# Side-chain replacements in a minibinder for a Streptomyces tetratricopeptide repeat protein

The target is a tetratricopeptide repeat protein from Streptomyces.

Target sequence: MRVHRSGCRPRTMGEAFRKEGVDLQGAERCFTESVHLFRSVGDDYGLSGALGNLGILWRQQGLLRESTRNLAAAEDIFRSLTLERALAWTLREQAVISRHHGEYTSALSELDEAAALFATNDEPRGMA

Starting binder sequence: MKLKEYIEKNLSLLEAYKNSTDKEEKEKLVRNVRKTLYHIELIINGEPFEGFGDEDFDEDFDDF

Predicted structure:
């Protein structure tokens, strides 16, 4: 699946890193050390972004438990800071994971909330 | 700047933070780490995605 039709996917972080000569371990280290930094200084804004990127990276590698944990933490932060567009993106990633687990009701609920948030924030692409 | 360069820059900033003893310098390094992550997200996703790059916020990111 790594080179499977996903060549049309804008979120194939691992493929982008290899194409530019960045290994996945370096990228993972970059994000995990950033998480530690932001957590240590109480920068919730930076923390949520770093956790979101880690969640996406691990989902693309099939590490769904790690991705779920990071996306849940990012969700909590985005809600507390009222970062609605970022929250909408997080919900869409969570829905992908819910669908993989056969939790279709949860996936639909997550997508419904994401769509509402995108509509409220005038997202021009309506990001599915 | 390319994705590899932003990753390397971010790791360099993190190392500088660990070695710094100046509070003002450390605060600047934290802001630069945030900005570097914003650029990485932009390259990978084609648009700001997370809280430090959301276009709806009144920040410098709107210039990108």
């Amino acid at each position: 699946m790594r080179v499977h039709r996903s060549g049309c996917r804008p979120r194939t972080m691992g493929e982008a890193f290899r194409k530019e000569g960045v290994d996945l371990q370096g990228a993972e280290r970059c994000f995990t050390e950033s998480v530690h930094l932001f957590r240590s200084v109480g920068d919730d804004y930076g923390l949520s972004g770093a956790l979101g990127n880690l969640g996406i990276l691990w989902r693309q590698q099939g590490l769904l438990r790690e991705s779920t944990r990071n996306l849940a933490a990012a969700e909590d932060i985005f809600r507390s800071l009222t970062l609605e567009r970022a929250l909408a993106w997080t919900l869409r990633e969570q829905a992908v994971i819910s669908r993989h687990h056969g939790e279709y009701t949860s996936a639909l609920s997550e997508l419904d909330e994401a769509a509402a948030l995108f509509a409220t924030n005038d997202e021009p692409r309506g990001m599915a | 700047m390319k994705l590899k360069e932003y990753i390397e820059k971010n790791l360099s900033l993190l190392e500088a933070y660990k070695n710094s003893t100046d509070k003002e310098e450390k605060e600047k390094l934290v802001r630069n780490v945030r900005k570097t992550l914003y650029h990485i997200e932009l390259i990978i996703n084609g648009e700001p995605f997370e809280g430090f790059g959301d276009e709806d916020f009144d920040e410098d990111f709107d210039d990108f």

All structures and binding outcomes here are computational predictions, and none has been measured.

## Val30Ile/Asn45Phe

Both replacements lie in the binder's second helix, where Val30 packs against target Leu37, Phe38 and Val41, and Asn45 only grazes target Pro10. In this variant, the binder's predicted hold on the target is stronger, and both replacements are kept.

Ile30 retains the contact with Val41, while Phe45 reaches target Ile56 and Leu57. Covering these hydrophobic side chains with an aromatic ring plausibly helps, although the two replacements are not tested separately.

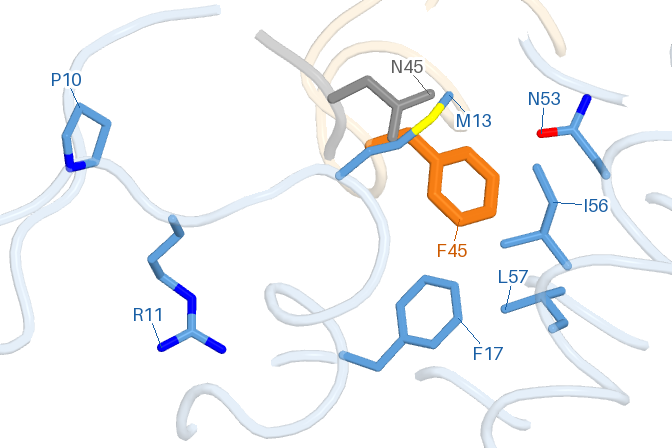
Asn45Phe near target Pro10, Ile56 and Leu57, with the old side chain gray, the new one orange and target residues blue. In every panel, a dashed line is a polar contact in that particular model; only those that persist from model to model count as bonds in the text.

## Glu47Phe

Binder Glu47, in the loop after the second helix, forms a salt bridge with target Arg85 in the starting design but has no stable contact in the best design so far. The computed verdict on Glu47Phe is a gain, and it is carried forward.

Phe47 has no persistent partner in this model either, so the contacts leave the improvement unexplained.

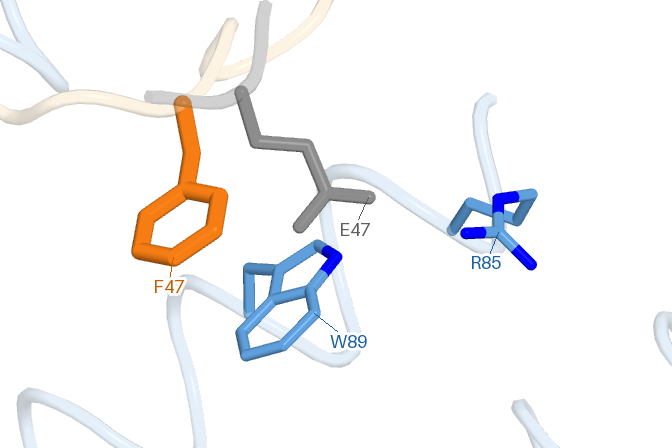
Glu47Phe, shown with target Arg85 and Trp89.

## Ile44Leu/Phe49Val

Binder Ile44, in the second helix, touches target Leu24, while loop residue Phe49 lies against target Gly52, Ile56 and Trp89. With Ile44Leu/Phe49Val, predicted binding comes out weaker than for the best design so far, and the pair is dropped.

The binder shifts, Leu44 meets target Phe17, and Val49 only brushes target Ala86. Valine may be too short to cover the Ile56 and Trp89 surface, though Leu44 could also contribute.

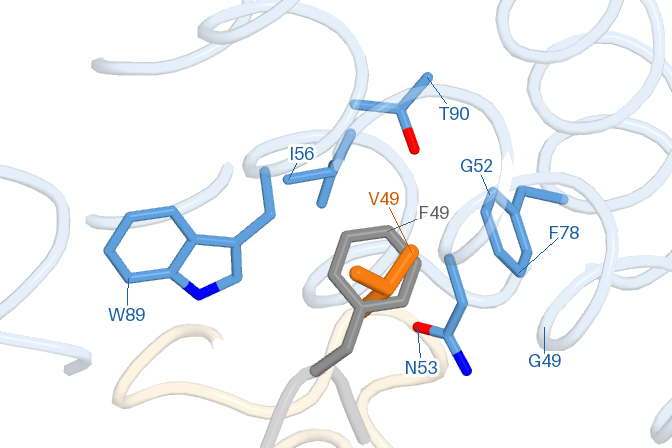
Phe49Val, shown with target Gly52, Ile56 and Trp89.

## Leu14Phe

Leu14, in the binder's first helix, rests on target Glu33 and Leu37. The Leu14Phe variant probably binds worse, according to the prediction, and is not kept.

Phe14 adds contacts with target Cys30 and Ser34, but binder Val33 loses target Phe38. The ring may disturb neighboring packing, so touching more of the target is not necessarily an advantage.

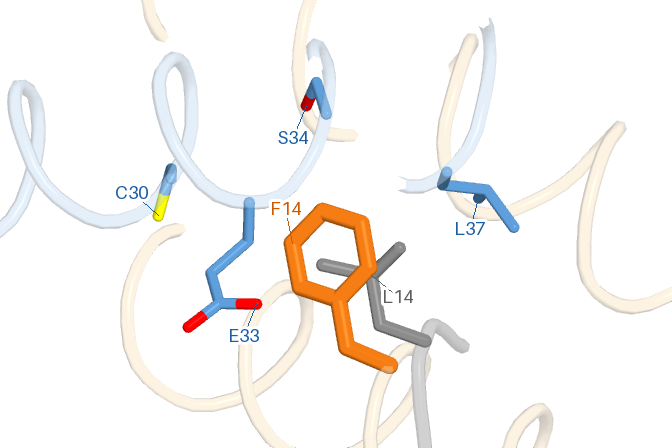
Leu14Phe, shown with target Cys30, Glu33, Ser34 and Leu37.

## Leu37Pro/Phe52Tyr

Binder Leu37, in the second helix, sits against target Cys30, Phe31, Ser34 and Phe38, and loop residue Phe52 contacts target Phe31, Gly49 and Ala50. This binder is predicted to bind far more weakly than the best design so far and is discarded.

Pro37 makes only glancing contact with target Phe31 and Asn53. Tyr52 moves to target Tyr45, packing against it and forming a backbone hydrogen bond. Proline lacks the amide hydrogen a helix needs and cannot replace leucine's reach, making it the likelier cause, but its effect is not isolated.

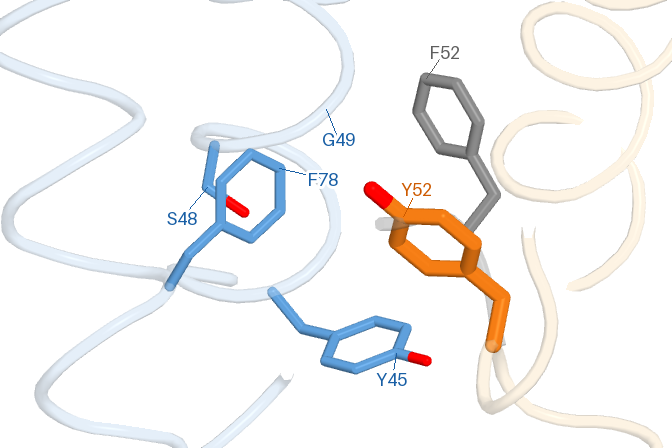
Phe52Tyr near target Tyr45 and Gly49, with the old binder superimposed on the new pose.

## Tyr17Met

Tyr17, in the binder's first helix, leans on target Leu37. Modelled in complex with the target, the Tyr17Met variant seems no different as a binder, so tyrosine stays.

Met17 touches the same leucine, suggesting that this contact needs nonpolar surface but neither a ring nor a hydroxyl group.

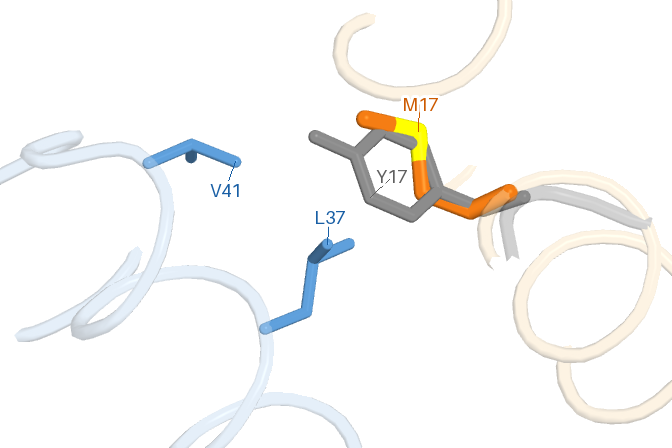
Tyr17Met, shown with target Leu37 and Val41.

## Ile40Trp

Ile40, in the binder's second helix, fits against target Ala27, Cys30 and Phe31. In the Ile40Trp variant, the predicted hold on the target is much weaker, and the replacement is rejected.

Trp40 reaches target Met13, Phe17 and Phe31 and hydrogen-bonds to target Asn53. However, the binder moves, separating its Ile7, Leu37 and Phe45 from target Asp23, Cys30 and Leu57, respectively. The indole seems too large to fit without displacing the surrounding interface.

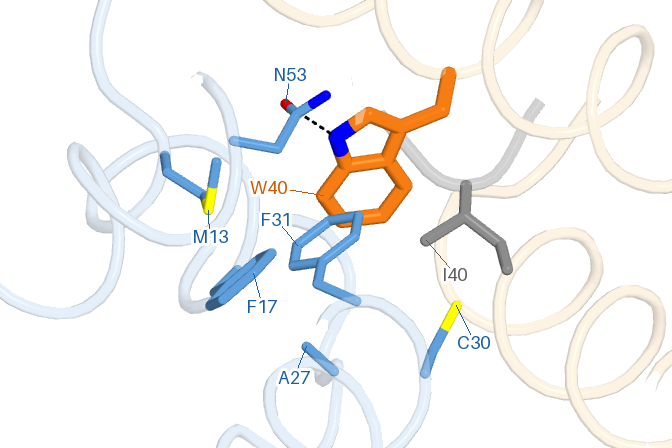
Ile40Trp, shown with target Met13, Phe17, Ala27, Cys30, Phe31 and Asn53.

## Phe45Ile/Asp54Glu

Binder Phe45 covers target Asn53, Ile56 and Leu57, whereas loop residue Asp54 has no lasting target contact. The computed verdict on this pair is a loss, and neither replacement is retained.

Ile45 touches target Met13 instead, Glu54 remains unengaged, and the binder changes position. Leaving the Ile56 and Leu57 patch is the likely cost, which suggests that hydrophobicity alone is insufficient at position 45.

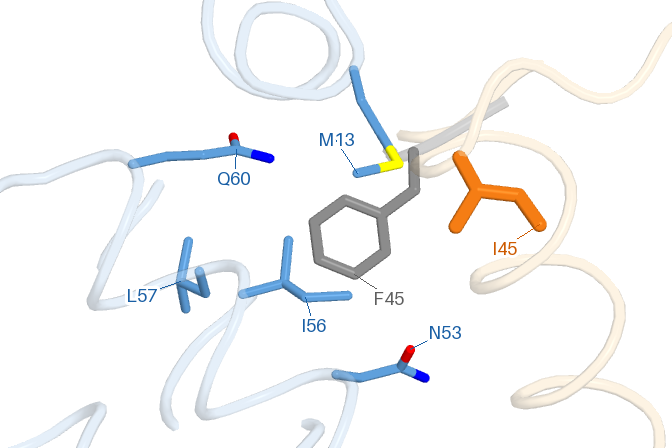
Phe45Ile, shown with target Met13, Asn53, Ile56 and Leu57.

## Ile7Met/Asn32Leu

Ile7, in the binder's first helix, contacts target Asp23, Gly26, Ala27 and Cys30, while Asn32, in the second, has no regular partner on the target. With Ile7Met/Asn32Leu, predicted binding comes out stronger, and this becomes the best design so far.

Met7 keeps the same partners, and Leu32 stays off the target. Elsewhere, binder Leu11, Leu14 and Phe45 gain target Glu33, Ser34 and Phe17, respectively. Flexible methionine may let the helices settle closer, or leucine may stabilize its helix; the pair does not distinguish these explanations.

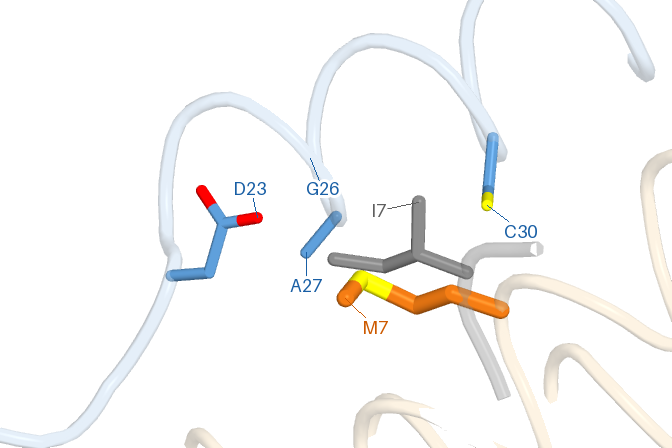
Ile7Met, shown with target Asp23, Gly26, Ala27 and Cys30.

## Tyr17Val/Leu37Ile

Binder Tyr17 touches target Leu37, and the binder's own Leu37 contacts target Cys30, Phe31, Ser34 and Phe38. The variant is expected to bind about equally well and is not adopted.

Val17 preserves its contact, and Ile37 gives up only Cys30. Both sites appear to accept another aliphatic side chain.

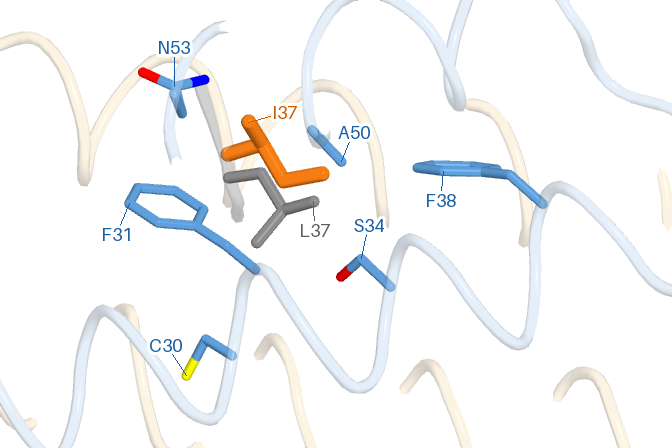
Leu37Ile, shown with target Cys30, Phe31, Ser34 and Phe38.

## Glu41Ser

Glu41, in the binder's second helix, hydrogen-bonds to target Asn53. The Glu41Ser binder is predicted to bind about as strongly as the best design so far, and glutamate remains.

Ser41 also bonds to Asn53, so a negative charge seems unnecessary for this polar contact.

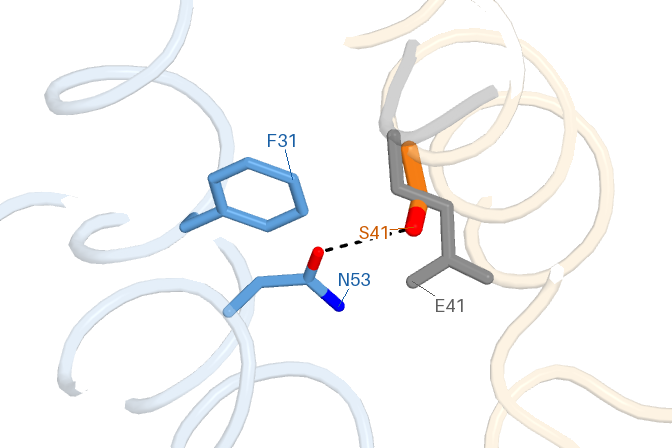
Glu41Ser, shown with target Phe31 and Asn53.

## Ile43His/Phe52Leu

Ile43, in the binder's second helix, does not consistently touch the target, while binder Phe52 lies on target Phe31, Gly46, Gly49 and Ala50. In the modelled complex, this variant appears neither stronger nor weaker, and it is set aside.

His43 is likewise unengaged, and Leu52 retains only Gly49. The broader coverage of the ring at position 52 may therefore be dispensable.

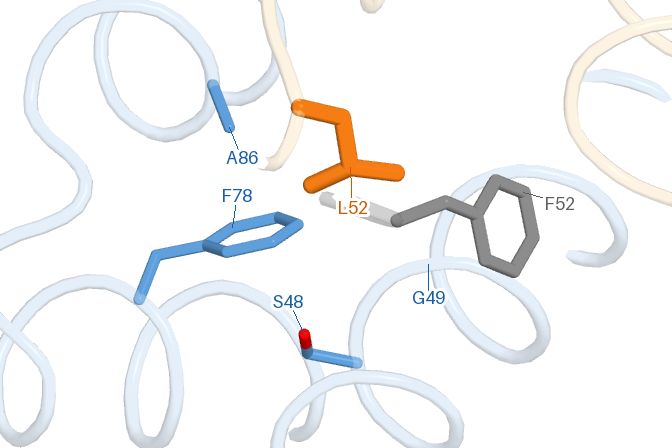
Phe52Leu near target Ser48 and Gly49, with the old binder superimposed on the new pose.

## Lys4Glu/Ile44Met

Lys4, in the binder's first helix, now has no stable target contact, and binder Ile44 packs against target Ala27 and Leu57. In this variant, the predicted hold on the target is essentially unchanged, so the pair is not kept.

Glu4 finds no partner, consistent with a tolerated charge reversal. Met44 keeps Ala27 and exchanges Leu57 for target Phe31.

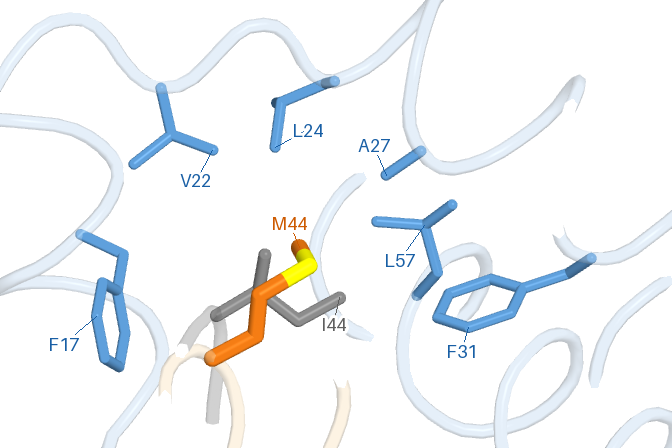
Ile44Met in the Lys4Glu/Ile44Met design, shown with target Ala27, Phe31 and Leu57.

## Ile44Met

Here binder Ile44, which contacts target Ala27 and Leu57, is replaced alone. The computed verdict is neutral, and isoleucine stays.

Met44 touches target Phe17, Ala27 and Phe31. Binder Phe47 and Phe49 gain target Ile56 and Ala86, respectively, while binder Leu11, Leu14 and Leu37 each lose a contact. These changes apparently offset one another.

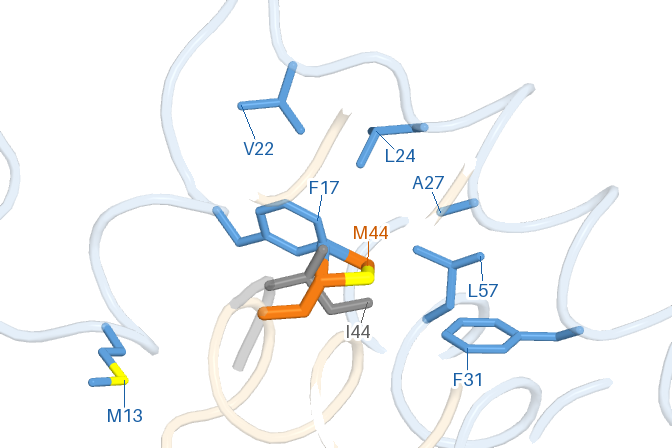
Ile44Met alone, shown with target Phe17, Ala27, Phe31 and Leu57.

## Ile44Met/Phe52Leu

This design combines replacements at binder Ile44, beside target Ala27 and Leu57, and binder Phe52, beside target Phe31, Gly46, Gly49 and Ala50. Predicted binding comes out about equal to that of the best design so far, which remains in place.

Met44 retains Ala27, and Leu52 merely skims target Tyr45. This again suggests that close packing at position 52 is not essential.

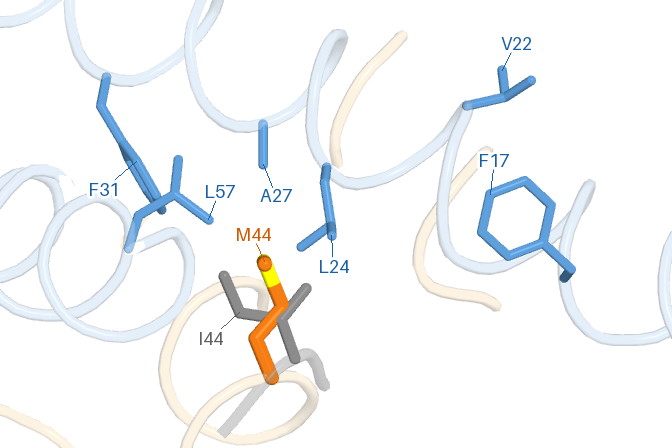
Ile44Met in the Ile44Met/Phe52Leu design, shown with target Ala27, Phe31 and Leu57.

## Leu14Asn/Glu50Gln

Binder Leu14 contacts target Glu33, Ser34 and Leu37, and loop residue Glu50 forms a salt bridge with target Arg85. By prediction, the variant probably binds about equally well, and it is not carried forward.

Asn14 still touches Leu37 and hydrogen-bonds to the Glu33 backbone, while Gln50 leaves Arg85 for target Gly49. The salt bridge may contribute little, or the new hydrogen bond may compensate for its loss.

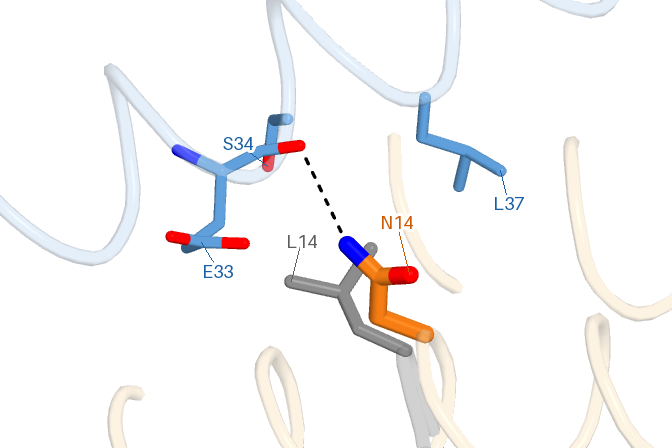
Leu14Asn, shown with target Glu33, Ser34 and Leu37.

## The best design overall

The best design carries Ile7Met/Val30Ile/Asn32Leu/Asn45Phe/Glu47Phe. Its interface is modelled with confidence, and its predicted binding is far stronger than that of the starting design.

Final binder sequence: MKLKEYMEKNLSLLEAYKNSTDKEEKEKLIRLVRKTLYHIELIIFGFPFEGFGDEDFDEDFDDF

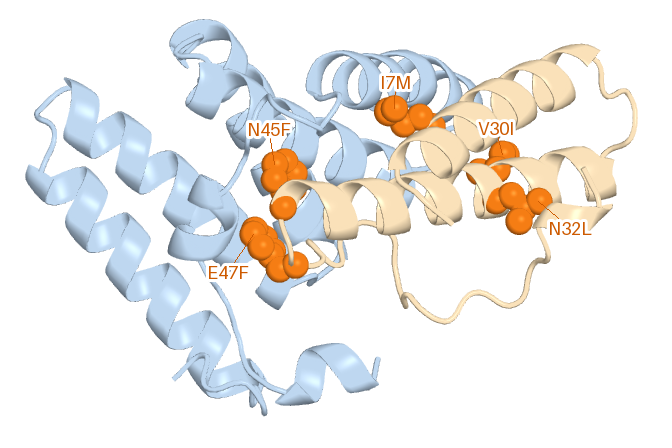
The whole final complex, with the target pale blue, the binder pale orange and the side chains that differ from the start as orange spheres.

## What the predictions favor

The predictions favor a largely hydrophobic interface with closely fitting side chains. Binder Met7, Leu11, Leu14, Ile30, Val33, Leu37 and Ile40 follow the target helix from Gly26 to Val41, where medium-sized aliphatic residues appear to suit. Phenylalanines at binder positions 45, 47 and 49 cover the surface around target Ile56, Leu57 and Trp89. Phe47, which touches Trp89 in the final model, is the only replacement to improve predicted binding on its own; the evidence for positions 7, 30, 45 and 49 comes from pairs.

Among the polar contacts, binder Asn10 bonds to target Ser34 and binder Arg34 pairs with target Asp43, though neither is varied. Binder position 41 reaches target Asn53 with either glutamate or serine. Positions 17, 44 and 52 tolerate some other hydrophobic residues without a predicted gain.

The predictions disfavor tryptophan at binder position 40 most clearly, and also phenylalanine at position 14. On paired evidence, they argue against proline at position 37 and against smaller, branched side chains in place of the rings at positions 45 and 49.